A binder for this site on a bacterial DUF6398 domain-containing protein has to cover a surface where oily side chains lie among charged ones and exposed backbone. Burying the oily groups can pay, but a polar group cut off from water needs a new partner. The binder here is a nanobody of 113 residues. All structures and binding outcomes below are computed predictions, and none has been measured.

Target: MPKRSSSLQVPKEMQARFQEITHLTDTFSQQSLHEEYAQLCRELTATLCRKRPSPLARGKAPTWACGIIHALGMVNFLFDASQTPHIAASQIWEYFDLSSSTMQAKSKQIRDLLGMYPMDPDWSIPSMIDKNPLIWMLEVNGLIIDVRQAPREIQEAAFRQGLIPYIPDPDQ

Starting nanobody: DVQLVESGGGLVQPGGSLRLSCAASESTIRIVSVAWYRQGPGEQRELVAVITRDGSTQYADSVKGRFTISRDNAKNMVYLLMSNLRPEDTAVYYCNRPGGKPWGQGTQVTVSS

Residues are numbered sequentially along each chain, not by an antibody scheme. Mutations are always in the binder, and each variant is built on and compared with the working design, the best so far.

## Variant 1

Q58->M/G100->P changes a CDR2 glutamine with no steady target contact and a CDR3 glycine whose backbone hydrogen-bonds to target Y117. The variant scores far below the starting design, and its binding mode is uncertain. Proline restricts the backbone and lacks an amide hydrogen, so it may disrupt that bond, though M58 cannot be cleared.

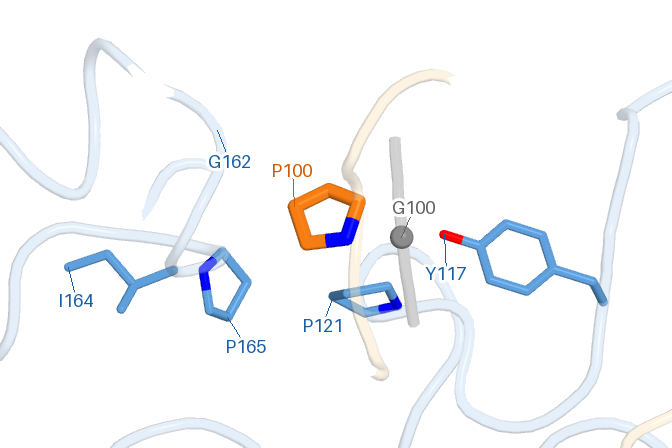
G100->P near target Y117, P121 and G162, with the old side chain in gray, the new in orange and target residues in blue. Dashes in these pictures mark polar contacts in a single prediction; the text follows the consensus of the predictions, so the two can differ.

## Variant 2

In T52->V/R97->E/G100->N, CDR2's T52 only grazes target L134. In CDR3, R97 hydrogen-bonds to the backbone of target G162 and lies along L163 and I164, while G100 bonds to Y117. The result falls far below the working design, with no reliable placement. Glutamate cannot donate a hydrogen bond to a carbonyl as arginine does, which makes E97 one plausible cause.

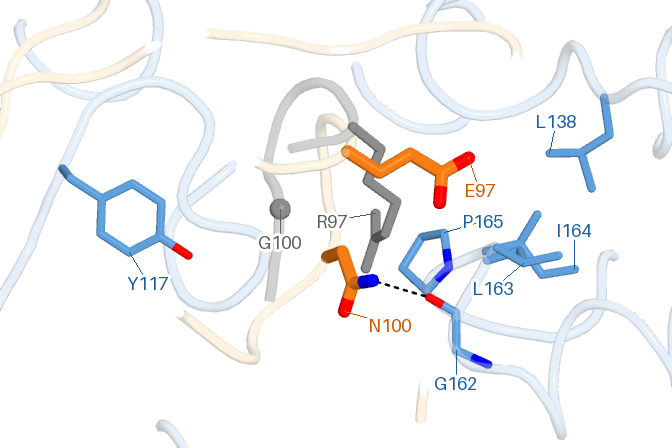
R97->E and G100->N beside target Y117, G162, L163 and I164.

## Variant 3

R30->Y/G100->A/K101->H alters G100 again, along with two basic residues. R30 in CDR1 holds target E139 by a backbone hydrogen bond and a salt bridge; K101 in CDR3 rests on target Y117 and pairs with D120 and D122. This variant also scores far below, and its position is unresolved. Tyrosine and a mostly neutral histidine probably cannot replace the charge pairs.

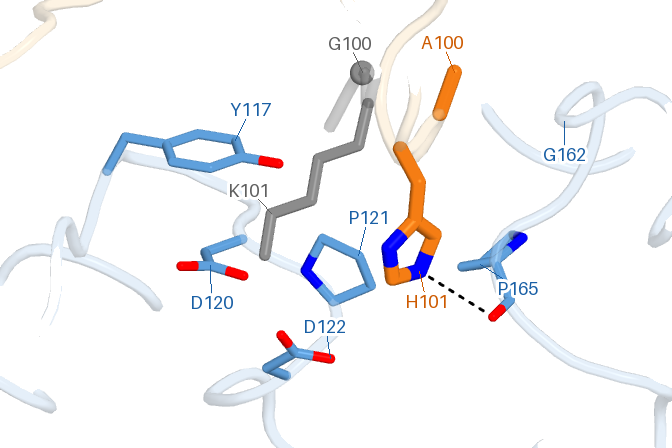
K101->H and G100->A near target Y117, D120 and D122.

## Variant 4

T28->V/V32->I lies in CDR1, where T28 makes a backbone-to-backbone hydrogen bond with target N141 and V32 touches target M137, L138, E139 and I144. It scores level with the working design and is not kept. V28 retains the bond, which needs no particular side chain, and I32 meets the same neighbors as valine. Binder S33 and V50 lose touch with target L134.

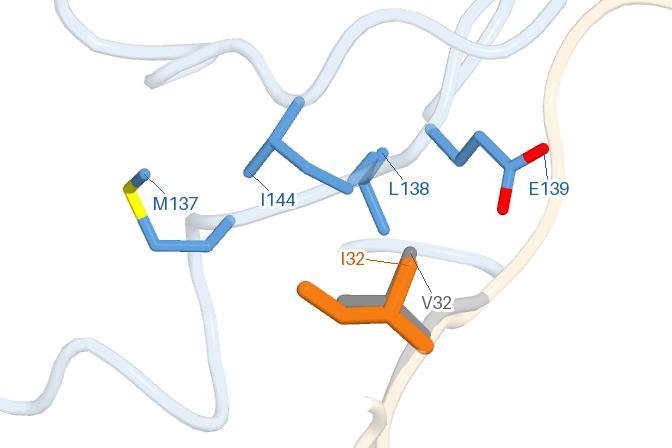
V32->I among target M137, L138, E139 and I144.

## Variant 5

S33->D/R53->L/K101->Q replaces a CDR1 serine against target L134, a CDR2 arginine that pairs with target E139 and touches I144, and the lysine facing D120 and D122. The variant lands far below the working design, without a dependable docked structure. Removing two positive charges and adding a negative one may suit these acidic neighbors poorly, but the effects cannot be separated.

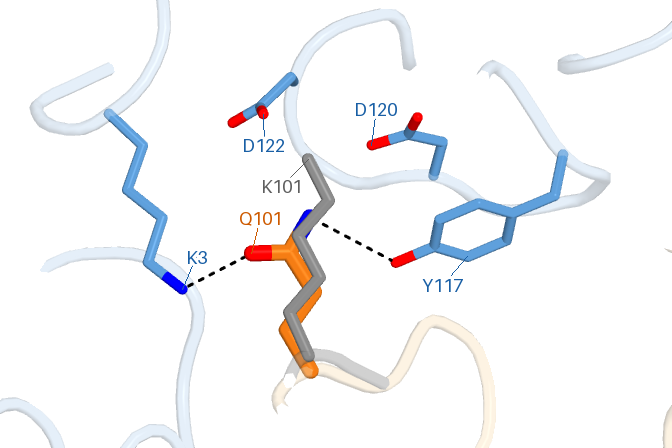
K101->Q with target Y117, D120 and D122.

## Variant 6

I29->W/P98->L/G99->Y enlarges three residues. I29 in CDR1 sits against target L138, V140, A157 and L163. In CDR3, P98 touches target M119 and L134, and the G99 backbone bonds to Y117. The combination scores above the starting design and becomes the working design.

W29 keeps L138, V140 and L163 and reaches I145 and A158. L98 stays on M119, while Y99 gives up the backbone bond and spreads over M119, P121, S124, I129 and I135. Binder V2 gains a backbone bond with target Q161, and T28 loses its bond with N141. Fuller burial of nonpolar surface by the rings likely explains the gain, though no mutation is isolated.

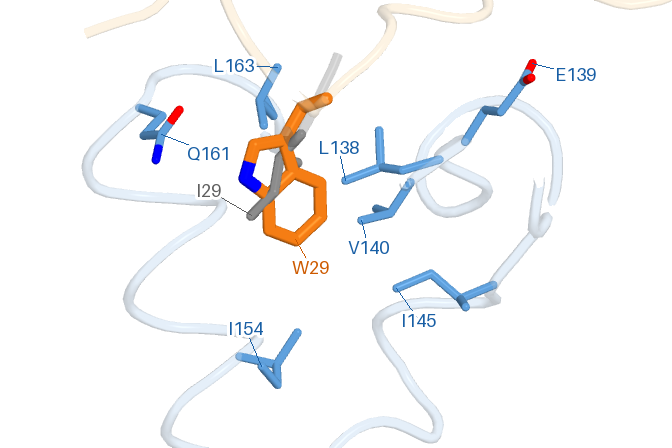
I29->W amid target L138, V140, I145 and L163.

## Variant 7

T28->V/W29->M/K101->M changes a threonine now just brushing target E139, V140 and N141, the new tryptophan in its nonpolar pocket, and the lysine pairing with target D120 and D122. It scores far below the working design, and no trustworthy complex emerges. Since V28 is tolerated in variant 4, the lost ring, the lost charge or both are the likelier causes.

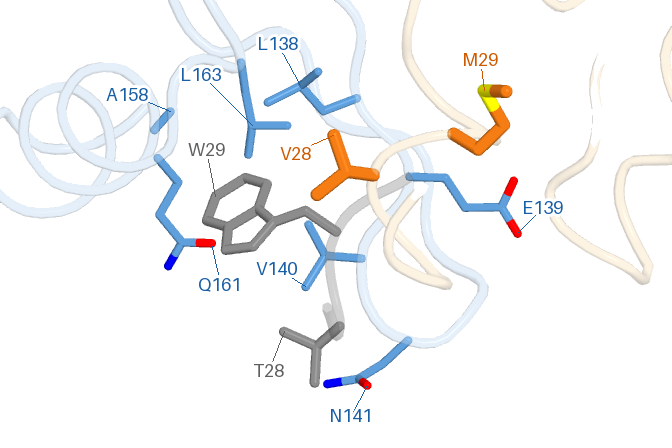
W29->M and T28->V, overlaid on the earlier design's pose, near target L138, V140, N141 and L163.

## Variant 8

T28->V/R53->L pairs the same threonine with an arginine that now only skims target M137 and I144, its salt bridge gone. This one scores above the working design, and both mutations carry forward. L53 settles against M137 and I144, while V28 remains peripheral. Binder R45 gains target Y117, and K101 loses its bridge to D120. Leucine plausibly suits these oily neighbors better than an unpaired charge, which also suggests it is not the sole problem in variant 5.

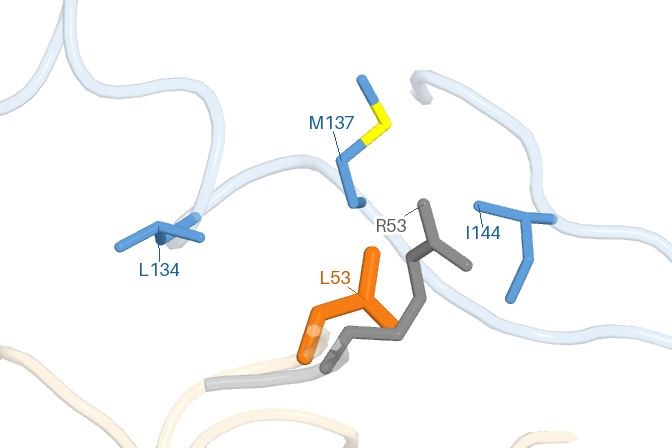
R53->L beside target L134, M137 and I144.

## Variant 9

L53->I/L98->M/G100->V varies the leucine on target M137 and I144, the leucine on M119 and I135, and the glycine bonded to Y117. Scoring about even with the working design, it is set aside. I53 keeps only I144, M98 keeps leucine's partners, and V100 exchanges the bond for contact with target G162, I164 and P165. Gains and losses may cancel; evidently position 100 can accept a side chain.

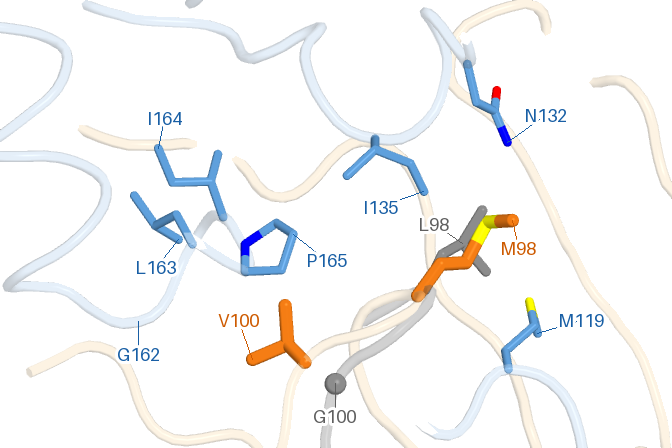
G100->V and L98->M with target M119, I135, G162, I164 and P165.

## Variant 10

R30->F/R97->K/K101->Y changes the residues that respectively hold target E139, bond to the G162 backbone and pair with D122. The score drops far below the working design's, and the pose is too uncertain to read. Lysine keeps the charge at 97 but lacks arginine's flat, multi-donor tip, and the two aromatics carry no charge. Any of these losses could be responsible.

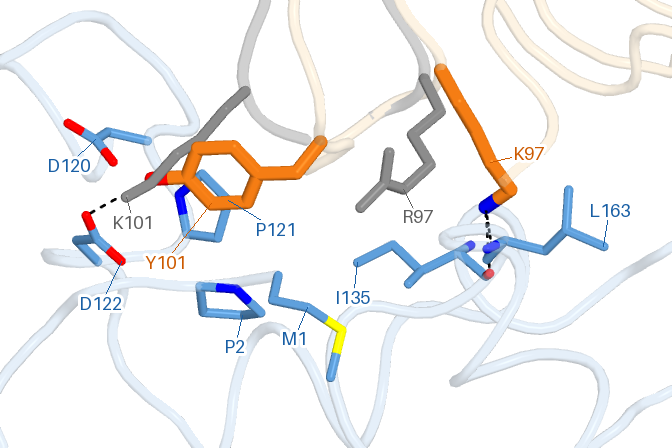
R97->K and K101->Y near target D120, P121, D122 and L163.

## Variant 11

V28->P/Y99->A alters the peripheral valine and the tyrosine covering target M119, S124, I129 and I135. The variant scores below the working design. P28 restores the backbone bond with target N141, but A99 reaches only I135. Elsewhere, some hydrogen bonds form, while binder W29 loses one to target Q161. The new bonds apparently do not make up for the surface that the missing ring leaves bare.

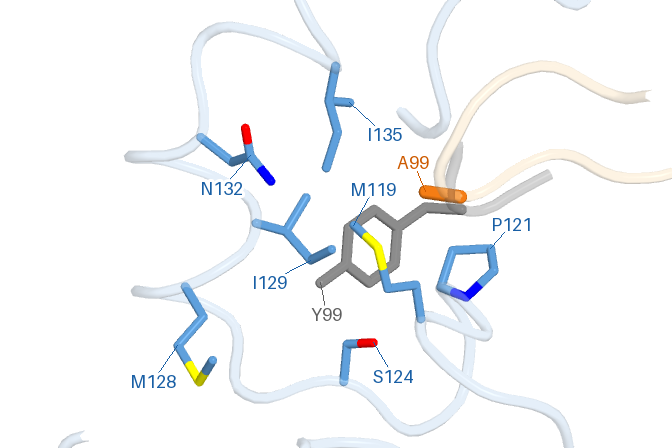
Y99->A near target M119, S124, I129 and I135.

## Variant 12

P102->N changes a single CDR3 residue that has no steady contact with the target. It scores above the working design and takes its place. N102 makes no steady contact either, but binder R97 gains a hydrogen bond to the backbone of target I164, and R45 leaves Y117. Direct contacts do not explain the gain; releasing proline's constraint may let the loop seat better.

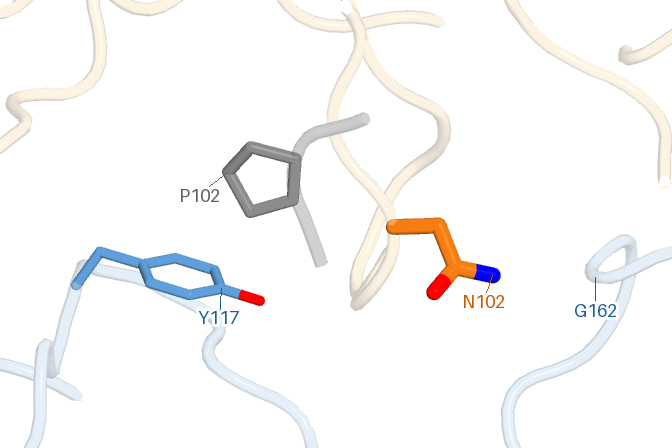
P102->N with target Y117 and G162.

## Variant 13

R30->K/S33->A/Y99->A involves the arginine paired with target E139, a serine at the edge of L134, and the tyrosine spanning M119, P121, S124, I129 and I135. The outcome is a score below the working design's. K30 keeps the backbone bond but not the salt bridge, and A33 meets L134. A99 touches P121, I135 and P165 but misses M119, S124 and I129. The decline shared with variant 11 points to the tyrosine, although the lost bridge may contribute.

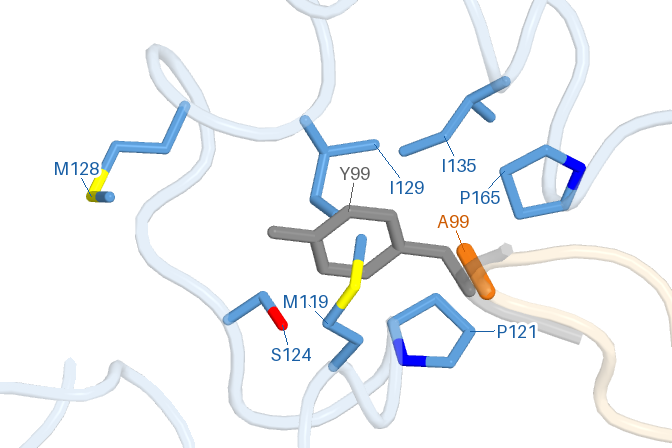
Y99->A with target M119, P121, I129, I135 and P165.

## Variant 14

G100->N/N102->V changes the glycine bonded to target Y117 and the asparagine with no steady partner. It scores much the same as the working design, which stays. N100 preserves the backbone bond, V102 finds no lasting contact, and binder R97 loses its bond to target I164. Asparagine thus seems dispensable at 102, and its tolerance at 100 shifts suspicion in variant 2 toward the other mutations.

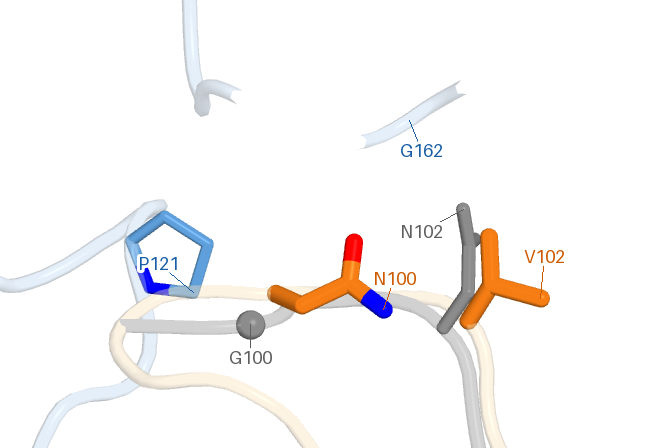
G100->N and N102->V near target P121 and G162.

## Variant 15

Y99->K replaces only the ring that lies across target M119, P121, S124, I129 and I135. This variant scores far below the working design, with no credible binding mode. Lysine probably both removes the broad contact and brings a charge onto a mostly nonpolar patch, which would explain why it fares worse than the alanine variants.

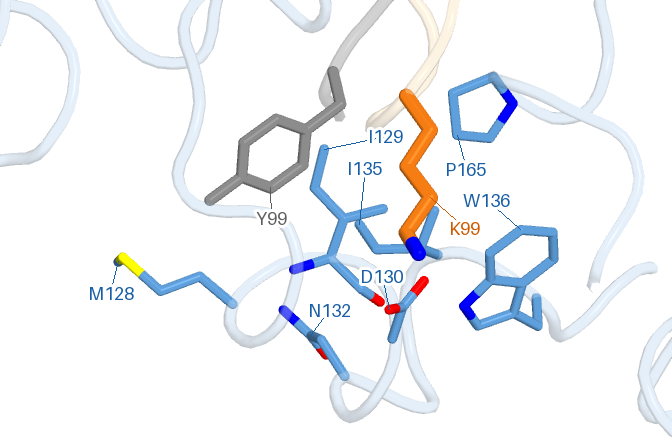
Y99->K, overlaid on the earlier design's pose, near target M128, I129 and I135.

## The resulting design

The best design is variant 12, carrying T28->V/I29->W/R53->L/P98->L/G99->Y/P102->N. It scores far above the start, and its interface is predicted with confidence.

Final sequence: DVQLVESGGGLVQPGGSLRLSCAASESVWRIVSVAWYRQGPGEQRELVAVITLDGSTQYADSVKGRFTISRDNAKNMVYLLMSNLRPEDTAVYYCNRLYGKNWGQGTQVTVSS

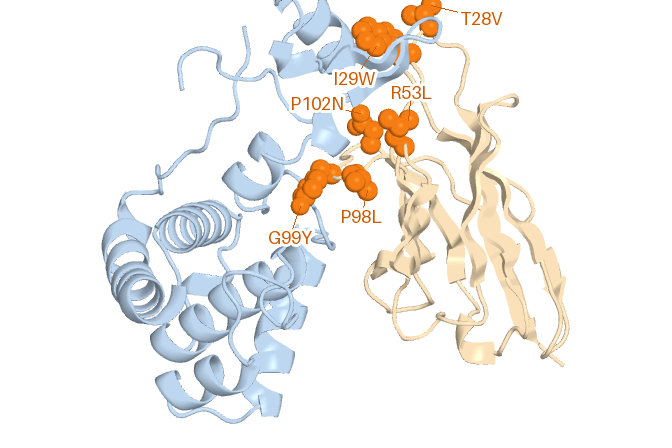
The whole final complex, with the target in pale blue, the binder in pale orange and side chains that differ from the start as orange spheres.

## What this target wants

The predictions favor aromatic rings on two nonpolar patches: W29 against target L138, V140, I145, I154, A158 and L163, and Y99 across M119, P121, I129 and I135. Only the tyrosine is tested by a single mutation. Medium hydrophobic side chains suit binder positions 32, 53 and 98, near target M137, I144 and M119 respectively. From the framework, Y37, L47 and W103 cover the region around target Y117 and P118, and Q44 bonds to R111 and D112.

They also favor keeping R30 for target E139, R97 for the backbone of G162 and I164, and K101 for D122. Every variant that changes one of these scores lower, though always alongside other mutations. Positions 28, 100 and 102 are more permissive. The choices to avoid for predicted binding are alanine or lysine at 99, loss of those basic residues, and proline at 102 and possibly at 100.